The target is a GAF domain-containing protein.

Target sequence: MNSNLDTQEKLSVVCRLVREHVPKYDWVGFYIVSSNKELILGSYAGEPTEHTHIRFGQGICGQAAEQKKTLVVQDVKKETNYLSCSPKVQSEIVVPIFRNGEIIGELDIDSHRLAAFDESDRAFLEDICDVVSRLL

Starting minibinder sequence: NKFDLGQYLYIQSLAKYLVLHLEEPEKPITFEEFLETEYKTFTPKEQRELISYLKRNGLFDAFKKYLQ

Predicted complex (target, then binder):
């Protein structure tokens, strides 16, 4: 029952359903931590991105991995350490996924709206990451 | 930073639906149909807040076909 294909298919379903049902979530994706302190793009929903490999400390995703906490960026144009995927993206939330206190991946959401993410978004996405942590 | 009860109820329901869908992917229930079952358990205030959220976000037309 536990195959990598089965897991990746489940993550793909999560990405699609989350993006489909929350209009302000314009891109939804998972990054998986590798042994080299690097984030590797897994399943996603939305436009393709060139940022398939992100080092710890690089961009919002890399910073969240390094800091081991959720980062909410309400206006990406105010960030100096930001990896632009599309000029339409205005805000981003990155939620780390933990197993036994160690970061094993991240959920990354981009929005075309400024200040798209409030506390209910954060709570929802952290709940999703808790569920996902048991699948990885 | 302002708490939006309608959004909270909507995405809490979506979280439950995601768990259900991952466990039973062949089940023929849509999220909007599932949301209606959650809606029936809400207080009148919660119901109004959810409807307001759905209208503000262009989600009400898909949902209203399940209301009786």
């Amino acid at each position: 029952m536990n195959s990598n294909l089965d897991t990746q298919e489940k993550l793909s379903v999560v990405c699609r359903l989350v993006r489909e049902h929350v209009p302000k979530y314009d891109w939804v994706g998972f990054y998986i931590v590798s042994s080299n302190k690097e984030l590797i793009l897994g399943s996603y929903a939305g436009e393709p991105t060139e940022h398939t490999h992100i080092r710890f400390g690089q961009g919002i995703c890399g910073q969240a991995a390094e800091q081991k906490k959720t980062l909410v960026v309400q206006d990406v144009k105010k960030e100096t350490n930001y990896l632009s995927c599309s000029p339409k993206v205005q805000s981003e939330i990155v939620v780390p996924i933990f197993r036994n206190g160690e970061i094993i991946g991240e959920l990354d959401i981009d929005s075309h709206r400024l200040a798209a993410f409030d506390e209910s978004d954060r709570a929802f996405l952290e709940d999703i990451c808790d569920v996902v942590s048991r699948l990885l | 930073n302002k708490f939006d009860l309608g959004q909270y109820l909507y995405i809490q329901s979506l979280a439950k639906y995601l768990v259900l869908h991952l466990e039973e992917p062949e089940k023929p229930i849509t999220f909007e149909e599932f949301l209606e079952t959650e809606y029936k358990t809400f207080t009148p205030k919660e119901q109004r807040e959810l409807i307001s959220y759905l209208k503000r976000n262009g989600l009400f037309d898909a949902f209203k076909k399940y209301l009786q």

All structures and binding effects described here are computed predictions, and experiments might show something different.

The first candidate carries L22Q, in the binder's first helix, and the result is a large predicted loss. In the parent, the best design so far, L22 rests against target K10 and V14. With glutamine there, the binder has no reliably predicted placement. A polar amide is probably a poor partner for valine and the hydrocarbon stem of lysine.

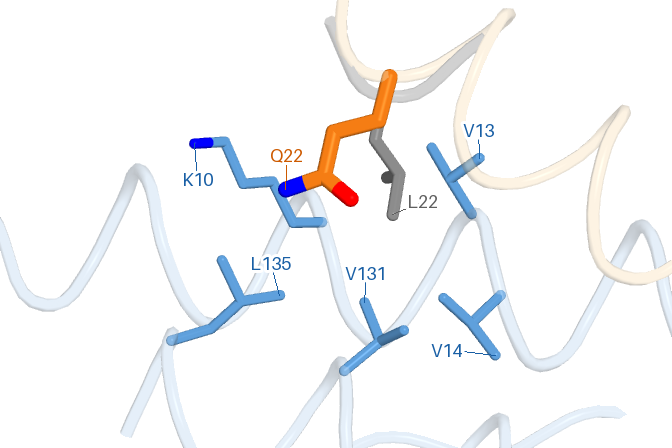
L22Q is overlaid on the parent's pose near target K10, V13, V14, V131 and L135, with the old side chain gray, the new one orange and target residues blue. Here and below, any dashes link polar atoms that lie close in one sampled model; the text follows the consensus of the predictions, so the two can differ.

Y10F, also in the first helix, is predicted to destabilize the complex greatly. Binder Y10 lies against target H21 and forms a hydrogen bond to its backbone. Phenylalanine preserves the ring contact but loses the bond. Since the two side chains differ only by a hydroxyl, that bond appears to be an important anchor.

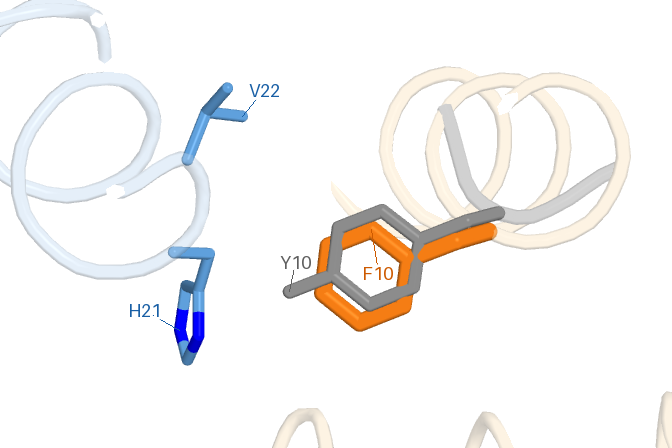
Y10F is shown beside target H21 and V22.

With H21K in the binder's first helix, predicted binding is much stronger. Both histidine and lysine touch target L17, so the contacts do not explain the difference. The flexible lysine chain may fit the leucine more comfortably while leaving its charge in water. This candidate becomes the parent.

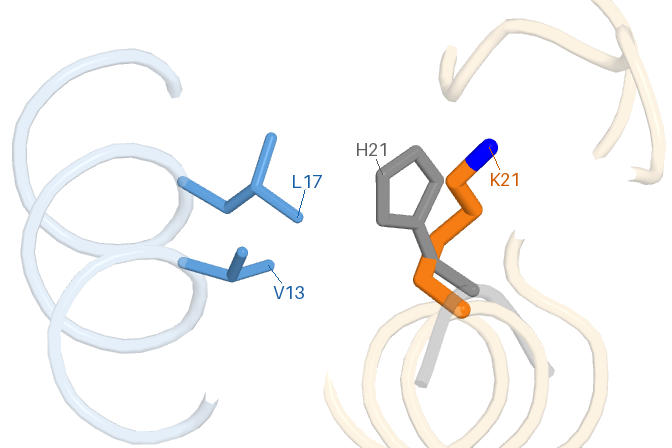
Binder mutation H21K appears with target V13 and L17.

The mutation L22E gives a large predicted loss. Glutamate could in principle pair with target K10, but no dependable bound arrangement emerges. The likely cost is that a carboxylate, which is expensive to strip of water, replaces the leucine covering target V14.

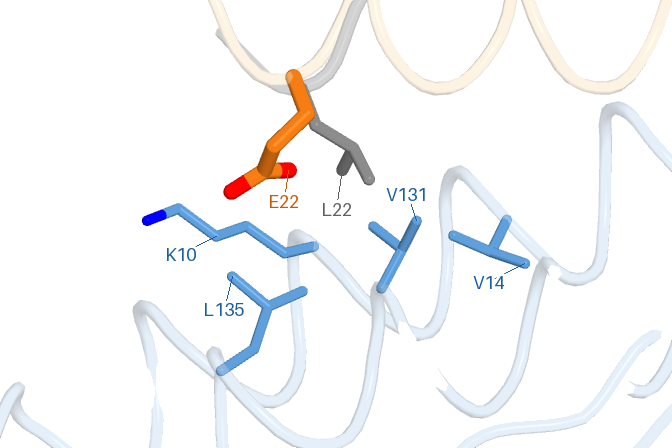
L22E is superimposed on the parent's pose beside target K10, V14, V131 and L135.

A15F, midway along the first helix, is predicted to stabilize the complex. Alanine reaches only target F124, whereas phenylalanine also meets D127, I128 and V131. The ring seems to fill a largely nonpolar space that a methyl group leaves open. Binder Q7 loses its hydrogen bonds to target K24, D118 and S120, but the added packing apparently outweighs them. F15 is carried forward with K21.

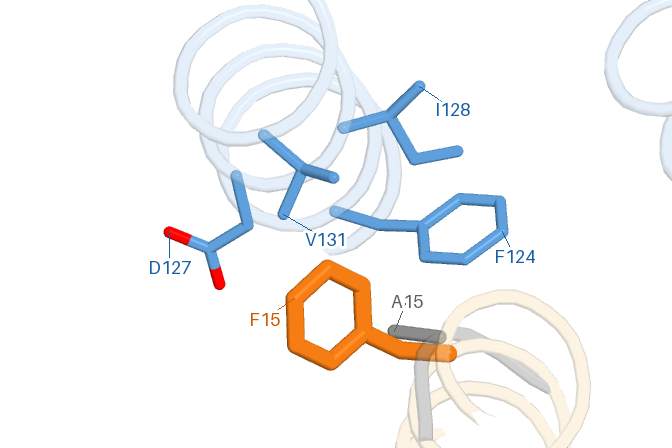
A15F is shown among target F124, D127, I128 and V131.

At the same position, F15P makes predicted binding much weaker. Proline keeps the contact with target F124 and gives up D127, I128 and V131. It also lacks the backbone amide hydrogen that a helix needs, and may distort this one. Binder Q7 regains hydrogen bonds to target D118 and S120, which does not rescue the candidate.

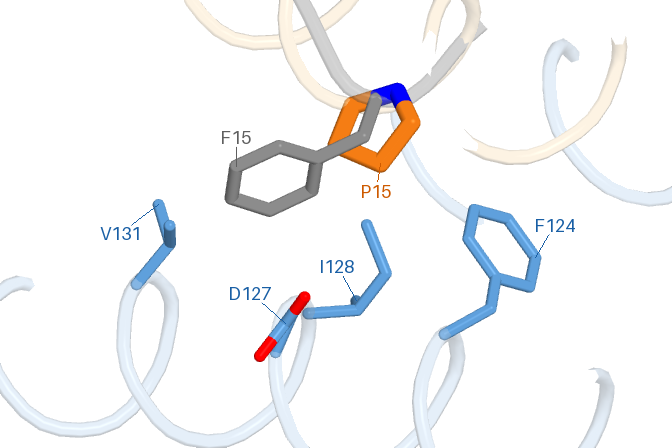
F15P is drawn with target F124, D127, I128 and V131.

Y10F, now on the parent containing K21 and F15, again brings a large predicted loss. The ring still meets target H21 without the backbone hydrogen bond, and a bond gained between binder Q7 and target S120 does not compensate. The same result in two backgrounds strengthens the case for the tyrosine hydroxyl.

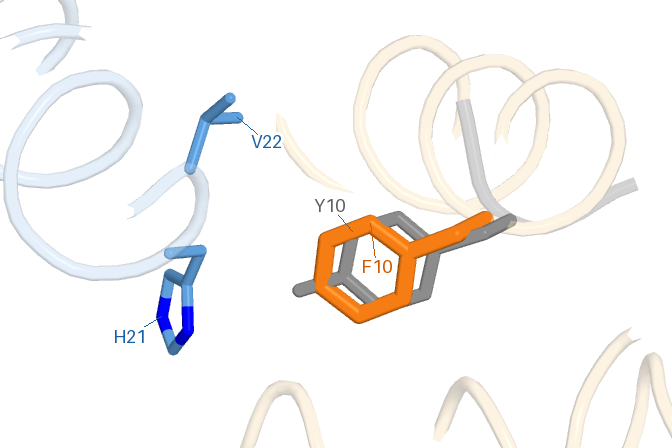
Target H21 and V22 are shown next to Y10F.

L59F, in a binder loop, is predicted to destabilize the complex. Either side chain sits against target P23, and the candidate even adds a contact between binder L18 and target V18. The contacts thus offer no clear cause, although the rigid ring may suit the loop less well than leucine does.

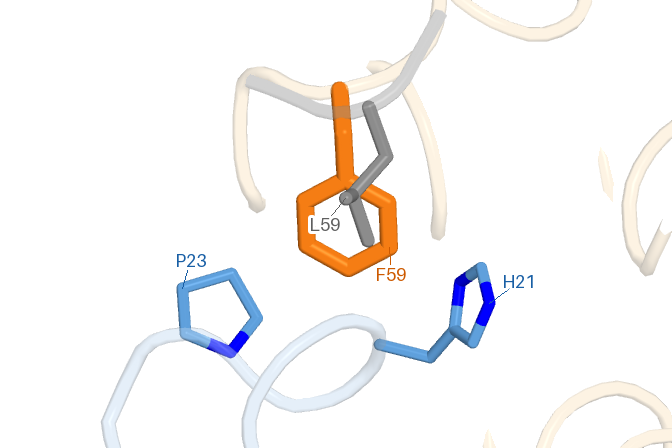
L59F appears beside target H21 and P23.

For Y17M, in the first helix, the predicted loss is large. The parent's tyrosine leans on target L17, and the methionine candidate cannot be placed on the target with confidence. Methionine is nonpolar too, which suggests that the breadth or stiffness of the ring, or perhaps its hydroxyl, matters here.

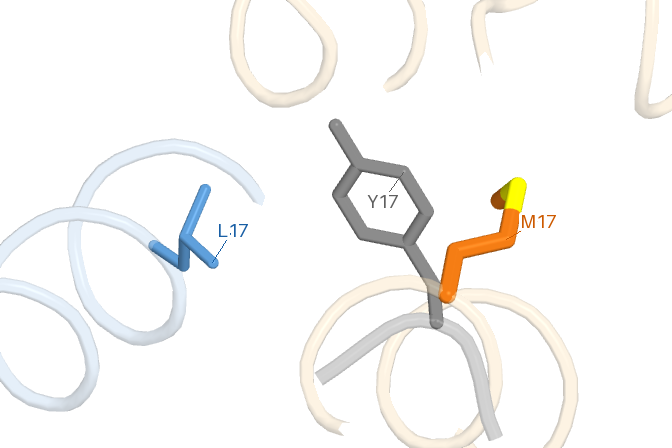
Binder mutation Y17M is laid onto the parent's pose next to target L17.

L22A leaves predicted binding far weaker. Alanine favors a helix and adds no polar group, yet the binding mode becomes uncertain, as it does with glutamine and glutamate. Polarity therefore cannot be the whole explanation at this position. The binder probably needs enough nonpolar bulk to reach target K10 and V14.

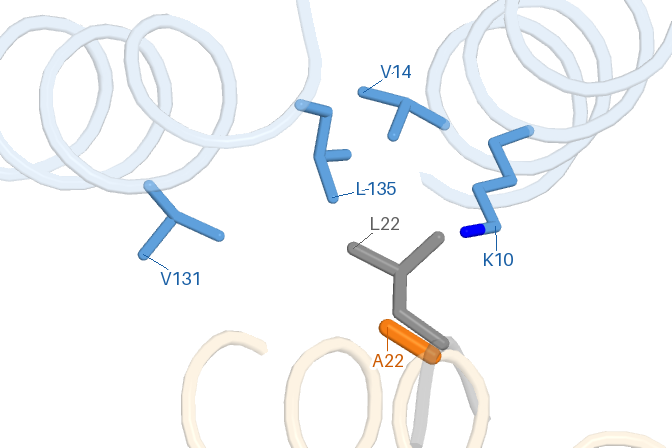
L22A is overlaid on the parent's pose with target K10, V14, V131 and L135.

In the second helix, F31S is predicted to destabilize the complex severely. Binder F31 presses against target H21, while serine makes no lasting contact with the target. The binder also shifts, and its Y17 parts from target L17. The phenyl ring may therefore brace the binder's overall orientation as well as covering the histidine.

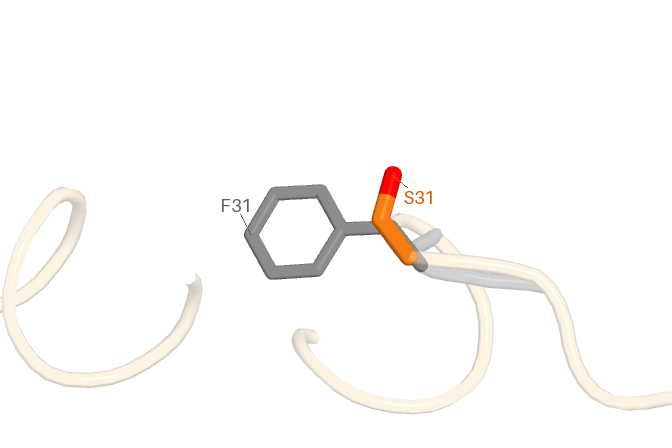
F31S is shown with the parent binder laid onto the candidate's pose and no target residue near enough to draw.

The candidate with F15I shows a large predicted loss. In place of the parent's fit against target F124, D127, I128 and V131, there is no trustworthy docked structure. Isoleucine is hydrophobic, but it is shorter than phenylalanine and branches next to the backbone. Taken with alanine and proline, it suggests that this site rewards the reach and flat face of an aromatic ring.

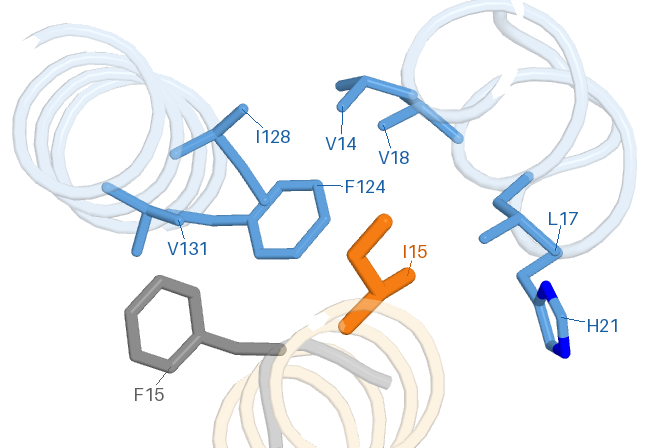
F15I is drawn among target V14, L17, V18, H21, F124, I128 and V131.

When L22Q is made on the current parent, predicted binding is once more much weaker. The binder's position is again unresolved once leucine no longer covers target K10 and V14. The extra packing from binder F15 evidently cannot stand in for this contact farther along the helix.

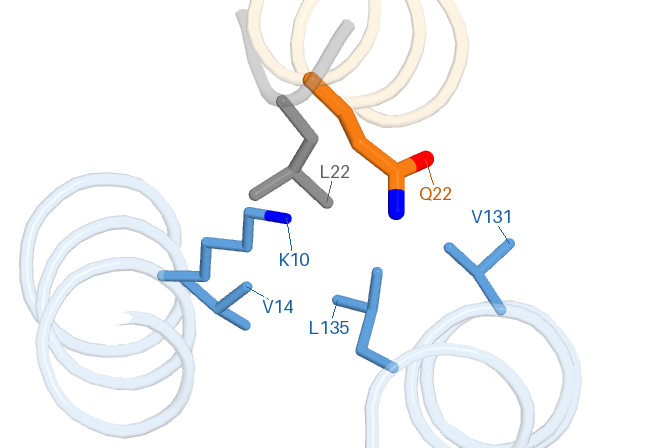
L22Q is placed on the parent's pose near target K10, V14, V131 and L135.

L14W, in the first helix, produces a large predicted loss. Binder L14 nestles between target H21 and F124, and with tryptophan no convincing complex is obtained. The indole is probably too bulky for this central space. Neighboring positions can thus differ sharply, since a large ring is favored at binder position 15.

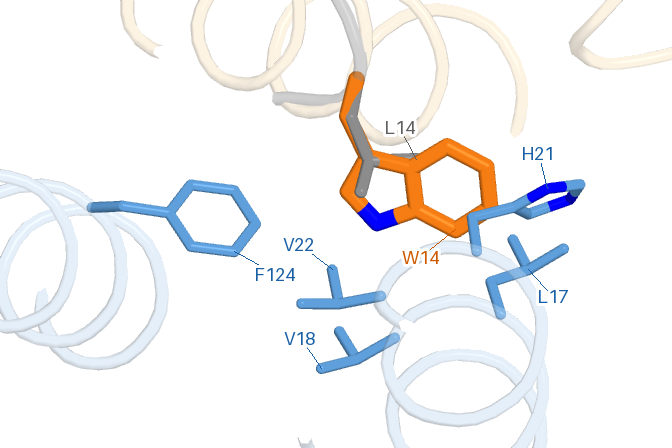
L14W is superimposed on the parent's pose among target L17, V18, H21, V22 and F124.

Q7N, near the start of the first helix, leaves predicted binding essentially unchanged. In this parent the glutamine only grazes target K24, D118, S120 and D121, and the shorter asparagine does likewise. Binder Y8 picks up a contact with target S120 to no evident benefit. So loose an attachment probably leaves little to lose, and the parent keeps Q7.

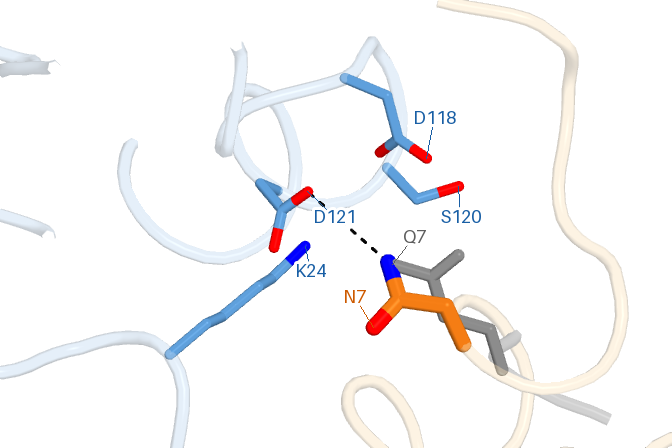
Q7N appears with target K24, D118, S120 and D121.

One helical turn along, I11Y yields a predicted gain. The parent's isoleucine touches only target F124. Tyrosine retains that contact, extends to V22, S120 and D121, and forms a hydrogen bond with D121. It seems well matched to a boundary between nonpolar and polar surface, offering a ring to one and a hydroxyl to the other. Y11 joins F15 and K21 in the parent.

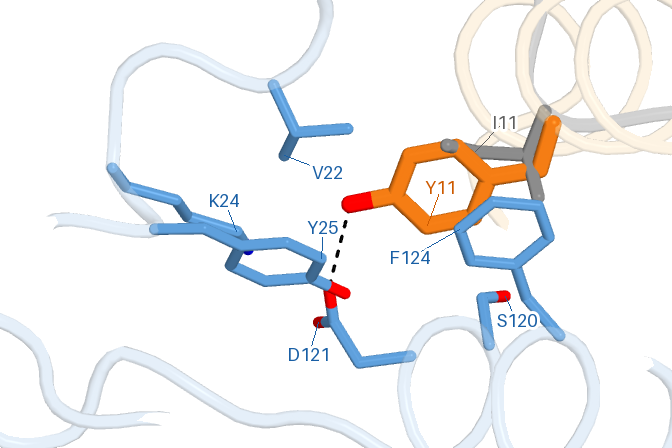
I11Y is shown among target V22, K24, Y25, S120, D121 and F124.

The mutation Q7M is predicted to be about neutral. Glutamine now rests on target S120, and methionine touches both S120 and D118. That a nonpolar side chain serves as well as an amide suggests that hydrogen bonding from this position contributes little. The parent is retained.

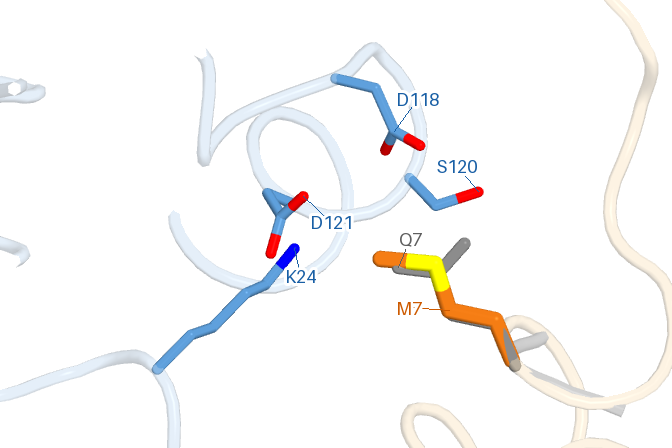
Q7M is drawn beside target K24, D118, S120 and D121.

The best design of the series combines I11Y, A15F and H21K. Its predicted binding is much stronger than that of the starting design, and its interface is modelled with confidence.

Final sequence: NKFDLGQYLYYQSLFKYLVLKLEEPEKPITFEEFLETEYKTFTPKEQRELISYLKRNGLFDAFKKYLQ

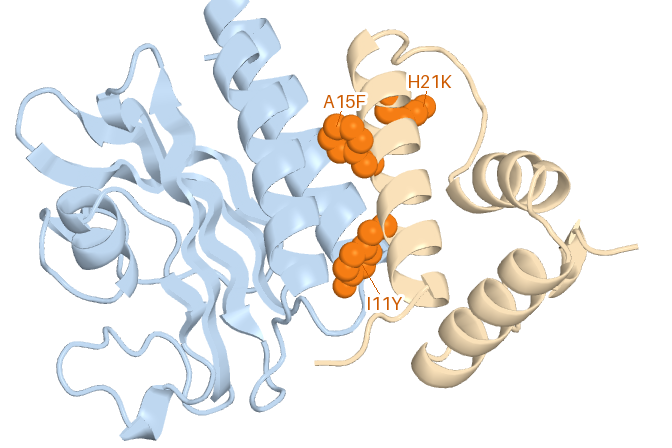
The whole final complex is shown with the target pale blue, the binder pale orange and the side chains changed by I11Y, A15F and H21K as orange spheres.

Against this target, the predictions favor a binder helix that lays aromatic and aliphatic side chains across the nonpolar surface formed by target V14, L17, F124, I128 and V131. Binder position 15 does best with phenylalanine reaching from target F124 toward V131. Positions 10 and 11 favor tyrosines, which combine packing with hydrogen bonds to the backbone of target H21 and to target D121, respectively. Among the residues compared, leucine is preferred at binder positions 14 and 22 and at loop position 59. Binder Y17, L18 and K21 gather around target L17, with lysine much preferred to histidine, while binder F31 covers target H21 from the second helix. Binder position 7 is tolerant, accepting glutamine, asparagine or methionine about equally.

On the binder, the predictions disfavor polar or small residues at position 22, removal of the hydroxyl at 10, and the non-aromatic residues tried at 15, 17 and 31. They also disfavor tryptophan at 14 and, less severely, phenylalanine at 59. Added bulk appears to help where the target has both room for it and matching chemistry within reach.